User: My target is the KEOPS complex Pcc1-like subunit from Halobacteria: MNRQTATVVATLTVRVPLGASGSLVDGAARVVDRTGAVARLEELTVRTVAPGLNDTTVDCRVRFEPADDASDERVRARLEDGVGVLAVEAVDSVEGDPPVVDTDPVRTG

My starting binder is a nanobody: QLQLVESGGGLVQAGGSMRLSCAASRNIGSNAMGWHRQAPGKQRELVAKIVDDSTVYADSVKGRFTISRDNTKNTVYLQMNSLKVEDTAVYYCAAQDLSGIKDYWGQGTQVTVSS

Computed backbone of the complex, before any changes:
């Protein structure tokens, strides 16, 4: 049986322009969400920041539903192509981890 | 509470065109808006989305579909050209308020492409 649900966890560095609307977290989320890798962003955590003259560099961890069922390598490439993405450190499919024990729900009674 | 209302779906011949509209019930501040679709027996997939001035398209629709947004009307549009039978699906408008990463979905509109 094919499993079609996937969640990707990635660590990456993005550039958020000084004039971006909203918080720094909002700006980083937009940079990640506009890449070709992401169908729907689920979570973003800022790890470190480095202010610059016209922007802030943000190292963050994200969790997202991928745009398709591409391999981790292709997901990385799509993130790297994103405008404002400076580096991608890690990409992992969470639901692809081996030996997930299949636990049937207890029947309701 | 934010509501999204799709319109414009229906039946069209292969090779034809169709435009979908999605109106939001209020202004969505920091937002991403777009379209997903689900064909029978398949998982829901991204079709197109717009985040600020950037657009993202699924590979299967690039060059055929165009997403646009009119912020004065809180409305996003999907222009679908050169339609194929495999484009048949329920199309859902989606919005995401990225400030709190909150998702909003429309009820869906059926698009059927006949050969």
């Amino acid at each position: 049986m094919n499993r079609q649900t996937a969640t990707v966890v990635a660590t990456l560095t993005v550039r958020v322009p000084l004039g971006a609307s909203g918080s720094l977290v909002d700006g980083a989320a937009r940079v990640v969400d506009r890449t070709g890798a992401v169908a729907r962003l689920e979570e973003l955590t800022v790890r470190t920041v480095a202010p610059g003259l016209n922007d802030t560099t943000v190292d963050c961890r994200v969790r997202f539903e991928p745009a398709d069922d591409a391999s981790d390598e292709r997901v990385r490439a799509r993130l790297e192509d994103g405008v404002g993405v400076l580096a991608v450190e890690a990409v992992d499919s969470v639901e692809g981890d081996p030996p997930v024990v299949d636990t049937d729900p207890v029947r309701t009674g | 509470q934010l509501q999204l209302v799709e319109s414009g779906g229906g039946l069209v011949q292969a090779g034809g065109s169709m435009r979908l509209s999605c109106a939001a019930s209020r202004n969505i501040g920091s937002n991403a808006m777009g379209w997903h679709r689900q064909a029978p027996g398949k998982q829901r997939e991204l079709v197109a989305k717009i985040v600020d001035d950037s657009t993202v398209y699924a590979d299967s629709v690039k060059g055929r579909f165009t997403i646009s947004r009119d912020n004065t009307k809180n409305t996003v549009y999907l222009q679908m050209n050169s339609l194929k039978v495999e484009d048949t699906a329920v199309y859902y408008c989606a919005a995401q308020d990225l400030s709190g990463i909150k998702d909003y979905w429309g009820q869906g509109t059926q698009v059927t492409v006949s050969s």

Where does it sit?

Model: It covers a helical stretch of the target, D26 to R34, and the neighboring strand, A39 to E43. On the helix, CDR2 residues K49 and D52 form salt bridges with target D33 and R30, while CDR3 residue L98 lies against target A29, R30 and D33. CDR3 residues Q96, I101 and D103 meet the strand. Numbering is sequential along each chain, not an antibody scheme. All structures and outcomes here are computed predictions, not assay results.

User: Does D103Y make the nanobody a weaker binder?

Model: Yes, it is predicted to be weaker. Binder D103 forms a salt bridge with target R40. Tyrosine instead rests against R40 and hydrogen-bonds to the target A39 backbone, but the pose shifts and binder L98 loses contact with target D33. The gains apparently fall short of the losses, and the start remains the running best.

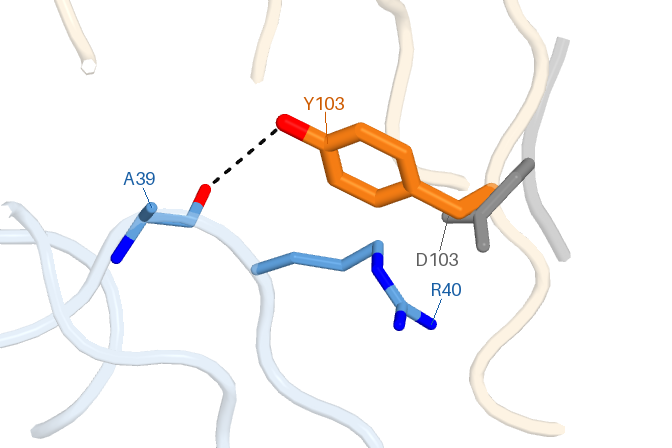
D103Y beside target A39 and R40, with the old side chain gray, the new one orange and target residues blue. Throughout, dashed lines are the polar contacts of just the one model drawn; the text goes by what most predictions agree on, which may be fewer bonds.

User: Classify the effect of L98Y on binding as increased, decreased or unchanged.

Model: Increased, in the prediction. Tyrosine keeps leucine's contacts with target A29, R30 and D33, extends to D26 and L41, and hydrogen-bonds to D33. A broad ring with a polar tip seems to suit this partly charged helix face. L98Y is carried forward.

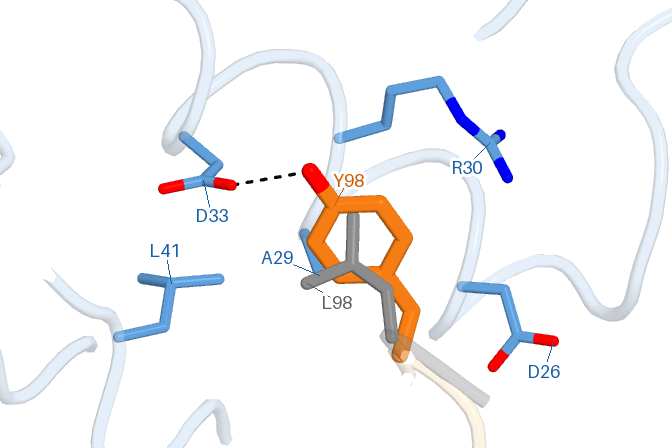
L98Y with target D26, A29, R30, D33 and L41.

User: Which binds more tightly, the I101A variant or the running best?

Model: The running best is predicted to. Binder I101 lies along target L41, E42 and E43, whereas alanine only grazes E42. A methyl group is probably too short to cover the strand.

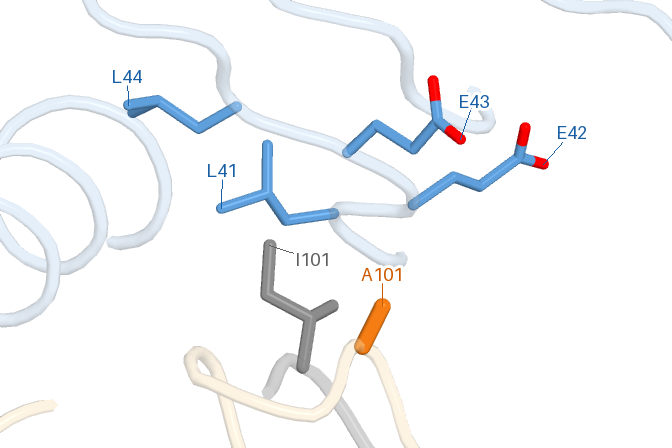
I101A with target L41, E42, E43 and L44.

User: Up, down or flat: how does S30Y affect binding?

Model: About flat, as modelled. In CDR1, serine only brushes target S21 and R30, and tyrosine only brushes R30. The ring finds little to engage at this edge, and the swap is not kept.

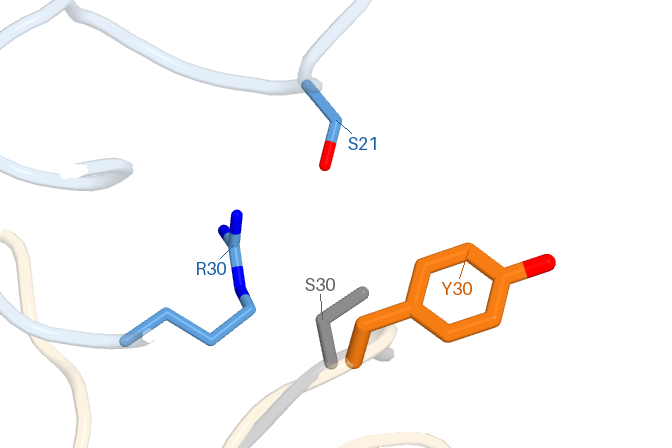
S30Y with target S21 and R30.

User: Does Y98Q leave binding unchanged?

Model: No, predicted binding falls sharply. The variant cannot be placed reliably on the target, so its contacts are unknown. Glutamine can hydrogen-bond, but presumably cannot replace the ring's broad contact with the helix.

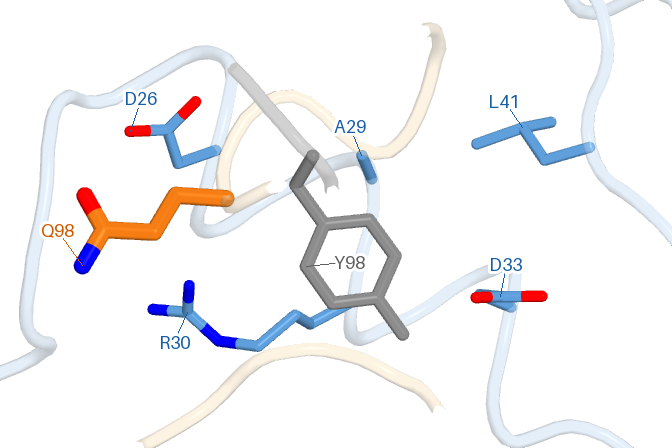
Y98Q with target D26, A29, R30, D33 and L41.

User: Before I put Y98M on the order sheet, does it hurt binding?

Model: Yes, binding is expected to suffer. Methionine still touches target A29, R30 and D33, but gives up D26, L41 and the hydrogen bond to D33. Binder D52 also stops packing against target R30. Hydrophobic bulk seems to do only part of tyrosine's job.

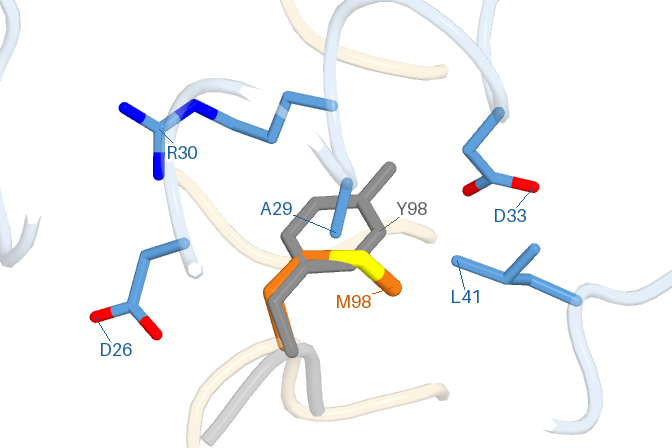
Y98M with target D26, A29, R30, D33 and L41.

User: Does I101R weaken the binder?

Model: Yes, according to the prediction. Arginine reaches target L44 and hydrogen-bonds to its backbone, but abandons isoleucine's contacts with L41, E42 and E43. Binder Y98 also loses target L41. No salt bridge forms with the nearby glutamates, which suggests that covering the strand matters more here than offering an opposite charge.

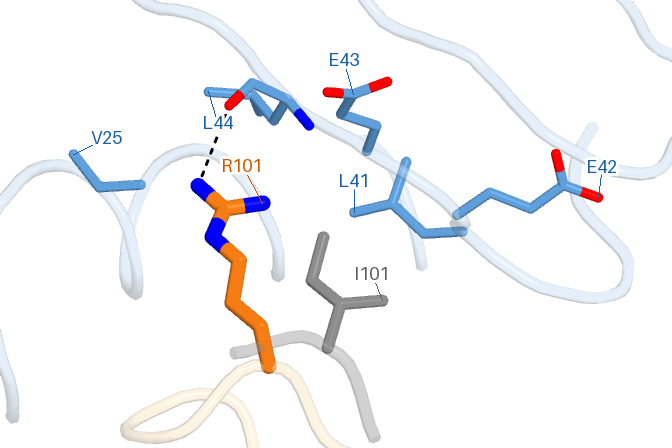
I101R with target V25 and L41 through L44.

User: Is binding increased, decreased or unchanged with S99Y?

Model: Decreased, as computed. In the running best, this CDR3 serine only skims target D26, and tyrosine does the same. The contacts do not explain the loss.

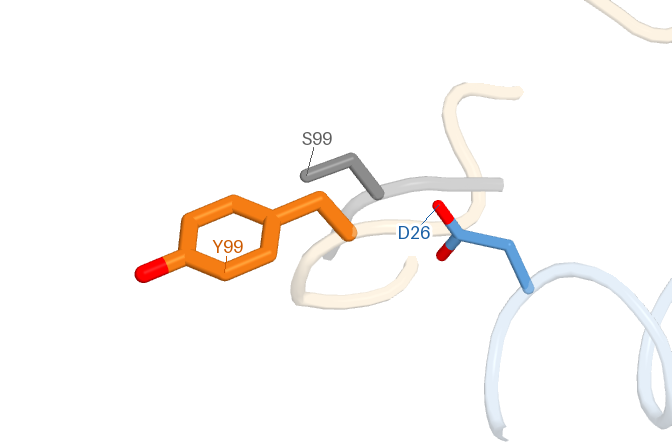
S99Y with target D26.

User: Compare Y98D with the running best: which binds more tightly?

Model: The running best, by a wide predicted margin. Aspartate loses the ring's packing and hardly reaches target D26. The pose shifts, and binder Q96 and I101 lose packing against target L41 and E42, respectively. A short acid is probably a poor match near target D26 and D33.

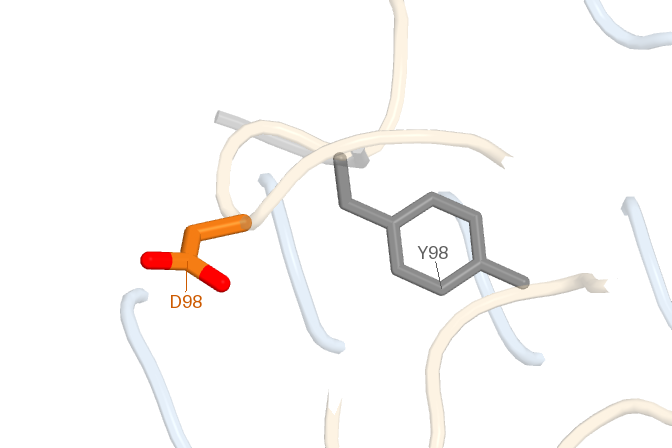
Y98D, with the old binder laid onto the new pose.

User: Does V56H send binding up, down or leave it flat?

Model: Up, in the prediction. In CDR2, valine rests on target G36. Histidine keeps that contact and hydrogen-bonds to the target R34 backbone, which valine's side chain cannot do. Elsewhere, the binder S30 backbone gains a hydrogen bond to target R30, while binder K49 loses its packing and backbone hydrogen bond with target D33. The new bond at the helix end plausibly helps. V56H joins L98Y in the running best.

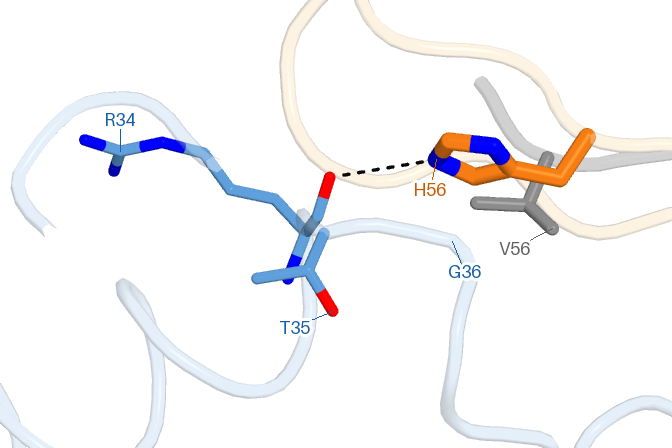
V56H with target R34, T35 and G36.

User: Is binding unchanged by I101V?

Model: No, modelled binding drops steeply. Isoleucine now spans target L41 through L44, while valine holds only E42. Although just one carbon smaller, valine appears to lack the necessary reach.

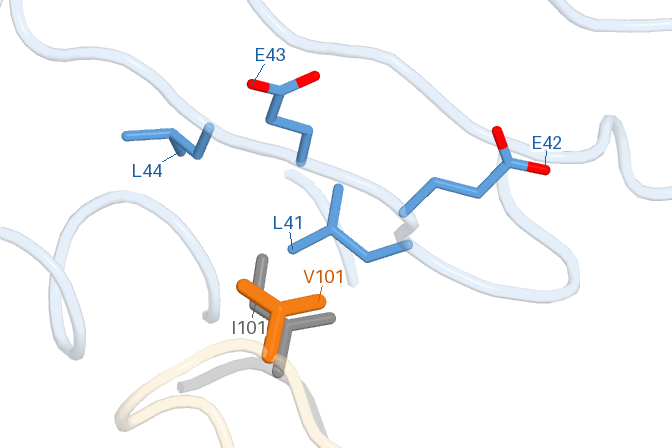
I101V with target L41, E42, E43 and L44.

User: Before I order the reversion Y98L, does it hurt?

Model: Yes, predicted binding suffers badly. Leucine retains target A29, R30 and D33 but loses D26, L41 and the D33 hydrogen bond. Binder K49 recovers its lost contacts with target D33, apparently without making up the difference.

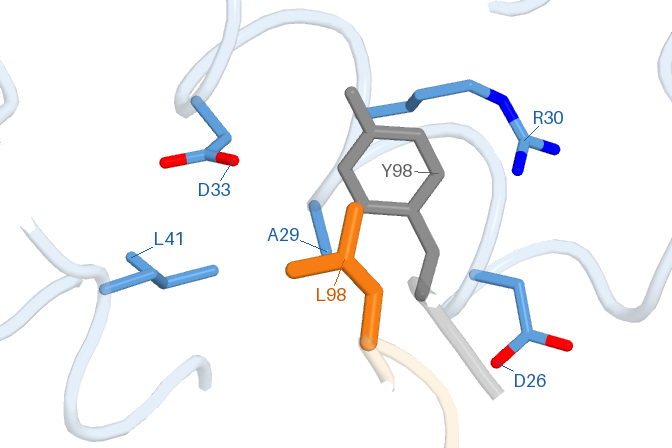
Y98L with target D26, A29, R30, D33 and L41.

User: Does H56D make it a weaker binder?

Model: Yes, far weaker as modelled. Aspartate still touches target G36, but the hydrogen bond to the R34 backbone disappears, the pose moves, and binder S30 loses its bond to target R30. Unlike histidine, a charged aspartate cannot donate to a backbone carbonyl, which may explain part of the loss.

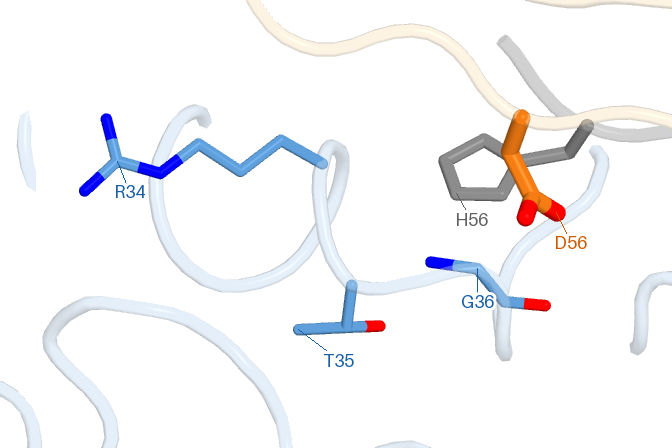
H56D with target R34, T35 and G36.

User: Classify D103Y on the current running best: increased, decreased or unchanged?

Model: Predicted binding is increased. Tyrosine again gives up the salt bridge to target R40, lies against that residue and hydrogen-bonds to the target A39 backbone. Binder K49 trades a backbone bond at target A39 for one at D33, while binder Y98 and I101 lose target L41 and E43, respectively.

Unlike in the first step, the pose holds. Perhaps binder Y98 and H56 steady it, though their roles are not separated. The running best now carries V56H/L98Y/D103Y.

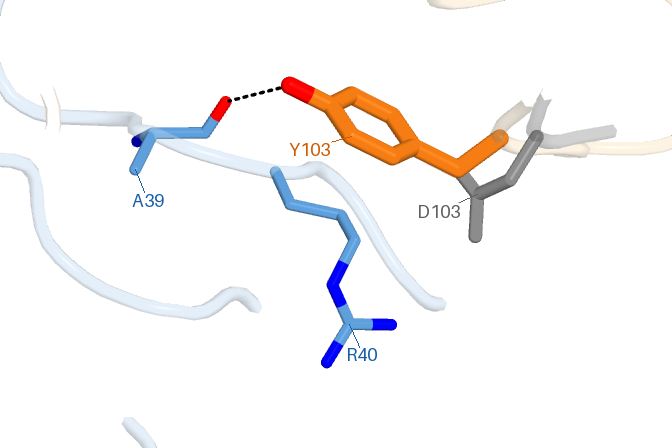
D103Y with target A39 and R40.

User: Which is tighter, A32E or the running best?

Model: The running best, in the prediction. This CDR1 alanine scarcely meets target D33, and glutamate puts a negative charge beside it. Repulsion probably outweighs the new packing of binder H36 on target A39 and binder H56 on target R34 and T35.

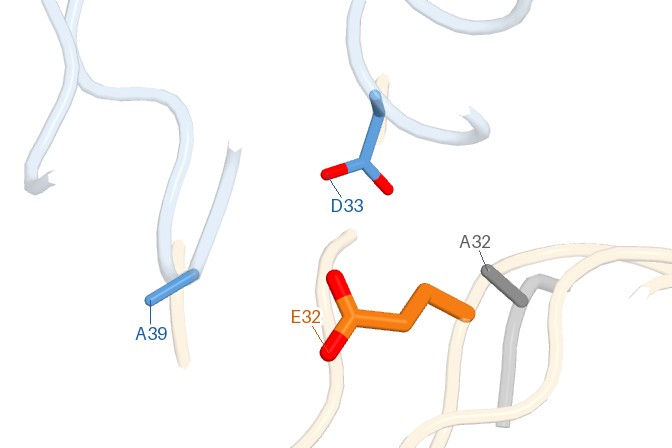
A32E with target D33 and A39.

User: Up, down or flat for I101L?

Model: Essentially flat, as computed. Isoleucine here contacts target L41 and E42, and leucine adds E43 and L44. A similarly sized hydrophobic side chain seems to serve about as well, and wider contact brings no clear gain. Binder I101 stays.

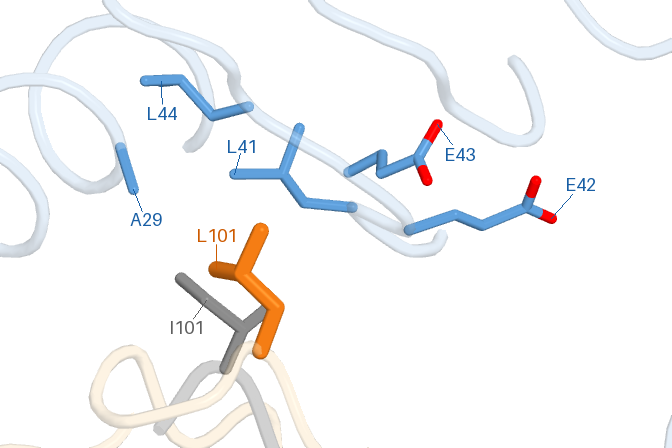
I101L with target A29 and L41 through L44.

User: Does Y98K leave binding as it is?

Model: No, it is predicted to fall a long way. Tyrosine covers target D26, A29, R30 and D33, while the lysine variant has no dependable placement to inspect. A positive charge near those acids seems no substitute for the ring.

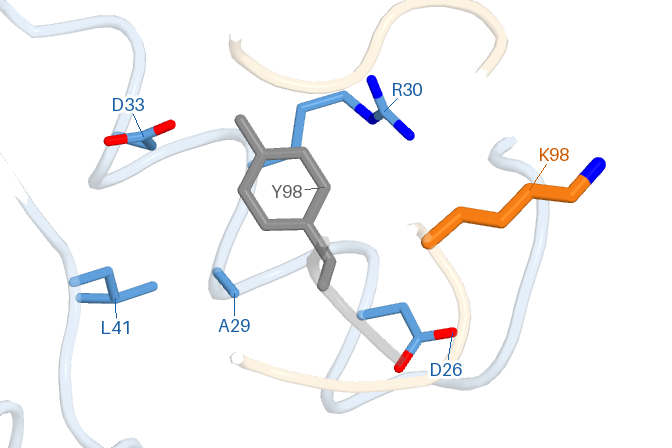
Y98K laid onto the earlier design's pose, with target D26, A29, R30, D33 and L41.

User: Before Y98L goes on the order sheet alongside binder Y103, does it hurt binding?

Model: Yes, the expected loss is large. Leucine touches only target A29 and R30, losing tyrosine's contact with D26 and its packing and hydrogen bond with D33. The ring at binder position 103 does not appear to compensate.

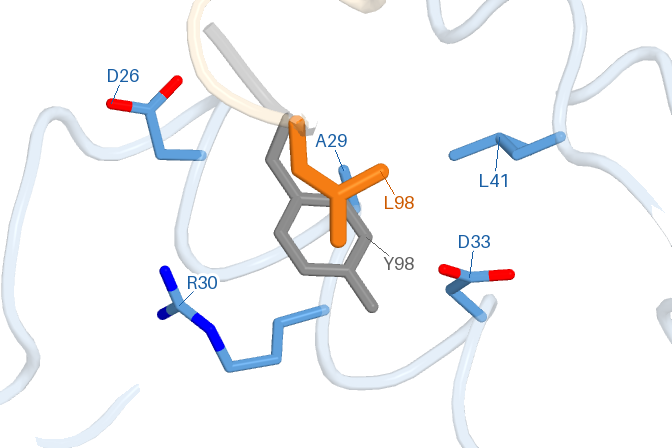
Y98L with target D26, A29, R30, D33 and L41.

User: Does V51L weaken binding?

Model: No, predicted binding is about the same. This CDR2 valine sits against target D33 and R34, and leucine also reaches R30. Binder I101 gains target E43 and L44, but binder Y103 loses its hydrogen bond to target A39. These changes may cancel, and the swap is not kept.

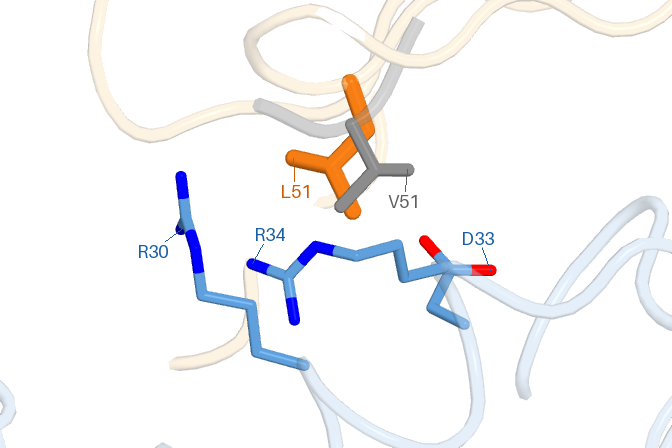
V51L with target R30, D33 and R34.

User: Which design comes out best overall?

Model: V56H/L98Y/D103Y, which is predicted to bind far better than the start and has a confidently modelled interface.

Its sequence is: QLQLVESGGGLVQAGGSMRLSCAASRNIGSNAMGWHRQAPGKQRELVAKIVDDSTHYADSVKGRFTISRDNTKNTVYLQMNSLKVEDTAVYYCAAQDYSGIKYYWGQGTQVTVSS

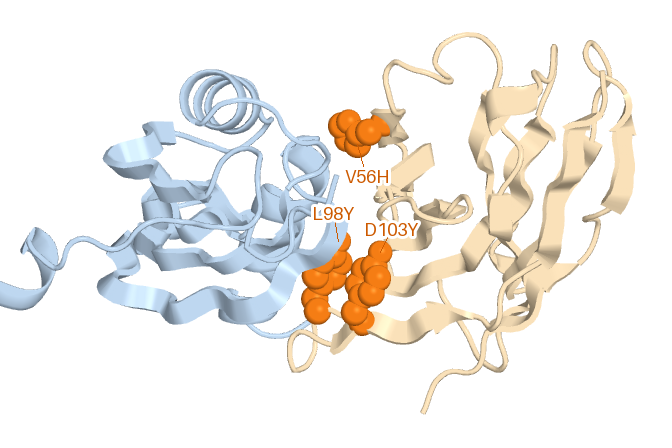
The final complex, with the target pale blue, the binder pale orange and the V56H/L98Y/D103Y side chains as orange spheres.

User: What does this target want from a binder?

Model: Against the target helix, the predictions favor tyrosine at binder position 98, combining broad packing with a hydrogen bond to target D33. At binder position 56 they favor histidine, which bonds to the target R34 backbone.

Along the strand, they favor isoleucine or leucine at binder position 101, covering target L41 and E42. Tyrosine at binder position 103 suits target A39 and R40 in the design carrying Y98 and H56, though not in the start, so a rejected swap can merit another try after other changes.

Binder K49 and D52 supply salt bridges to the helix, and binder Q96 bonds to the target L41 backbone. Framework residues Q43, R44 and L46 also touch the target, but no step tests any of these positions.

The predictions argue against leucine, methionine, glutamine or the tested charged residues at binder position 98, against shorter side chains or arginine at 101, and against acids at 32 or 56. Extra bulk at binder positions 30 and 51 brings no predicted gain, and tyrosine at 99 brings a predicted loss.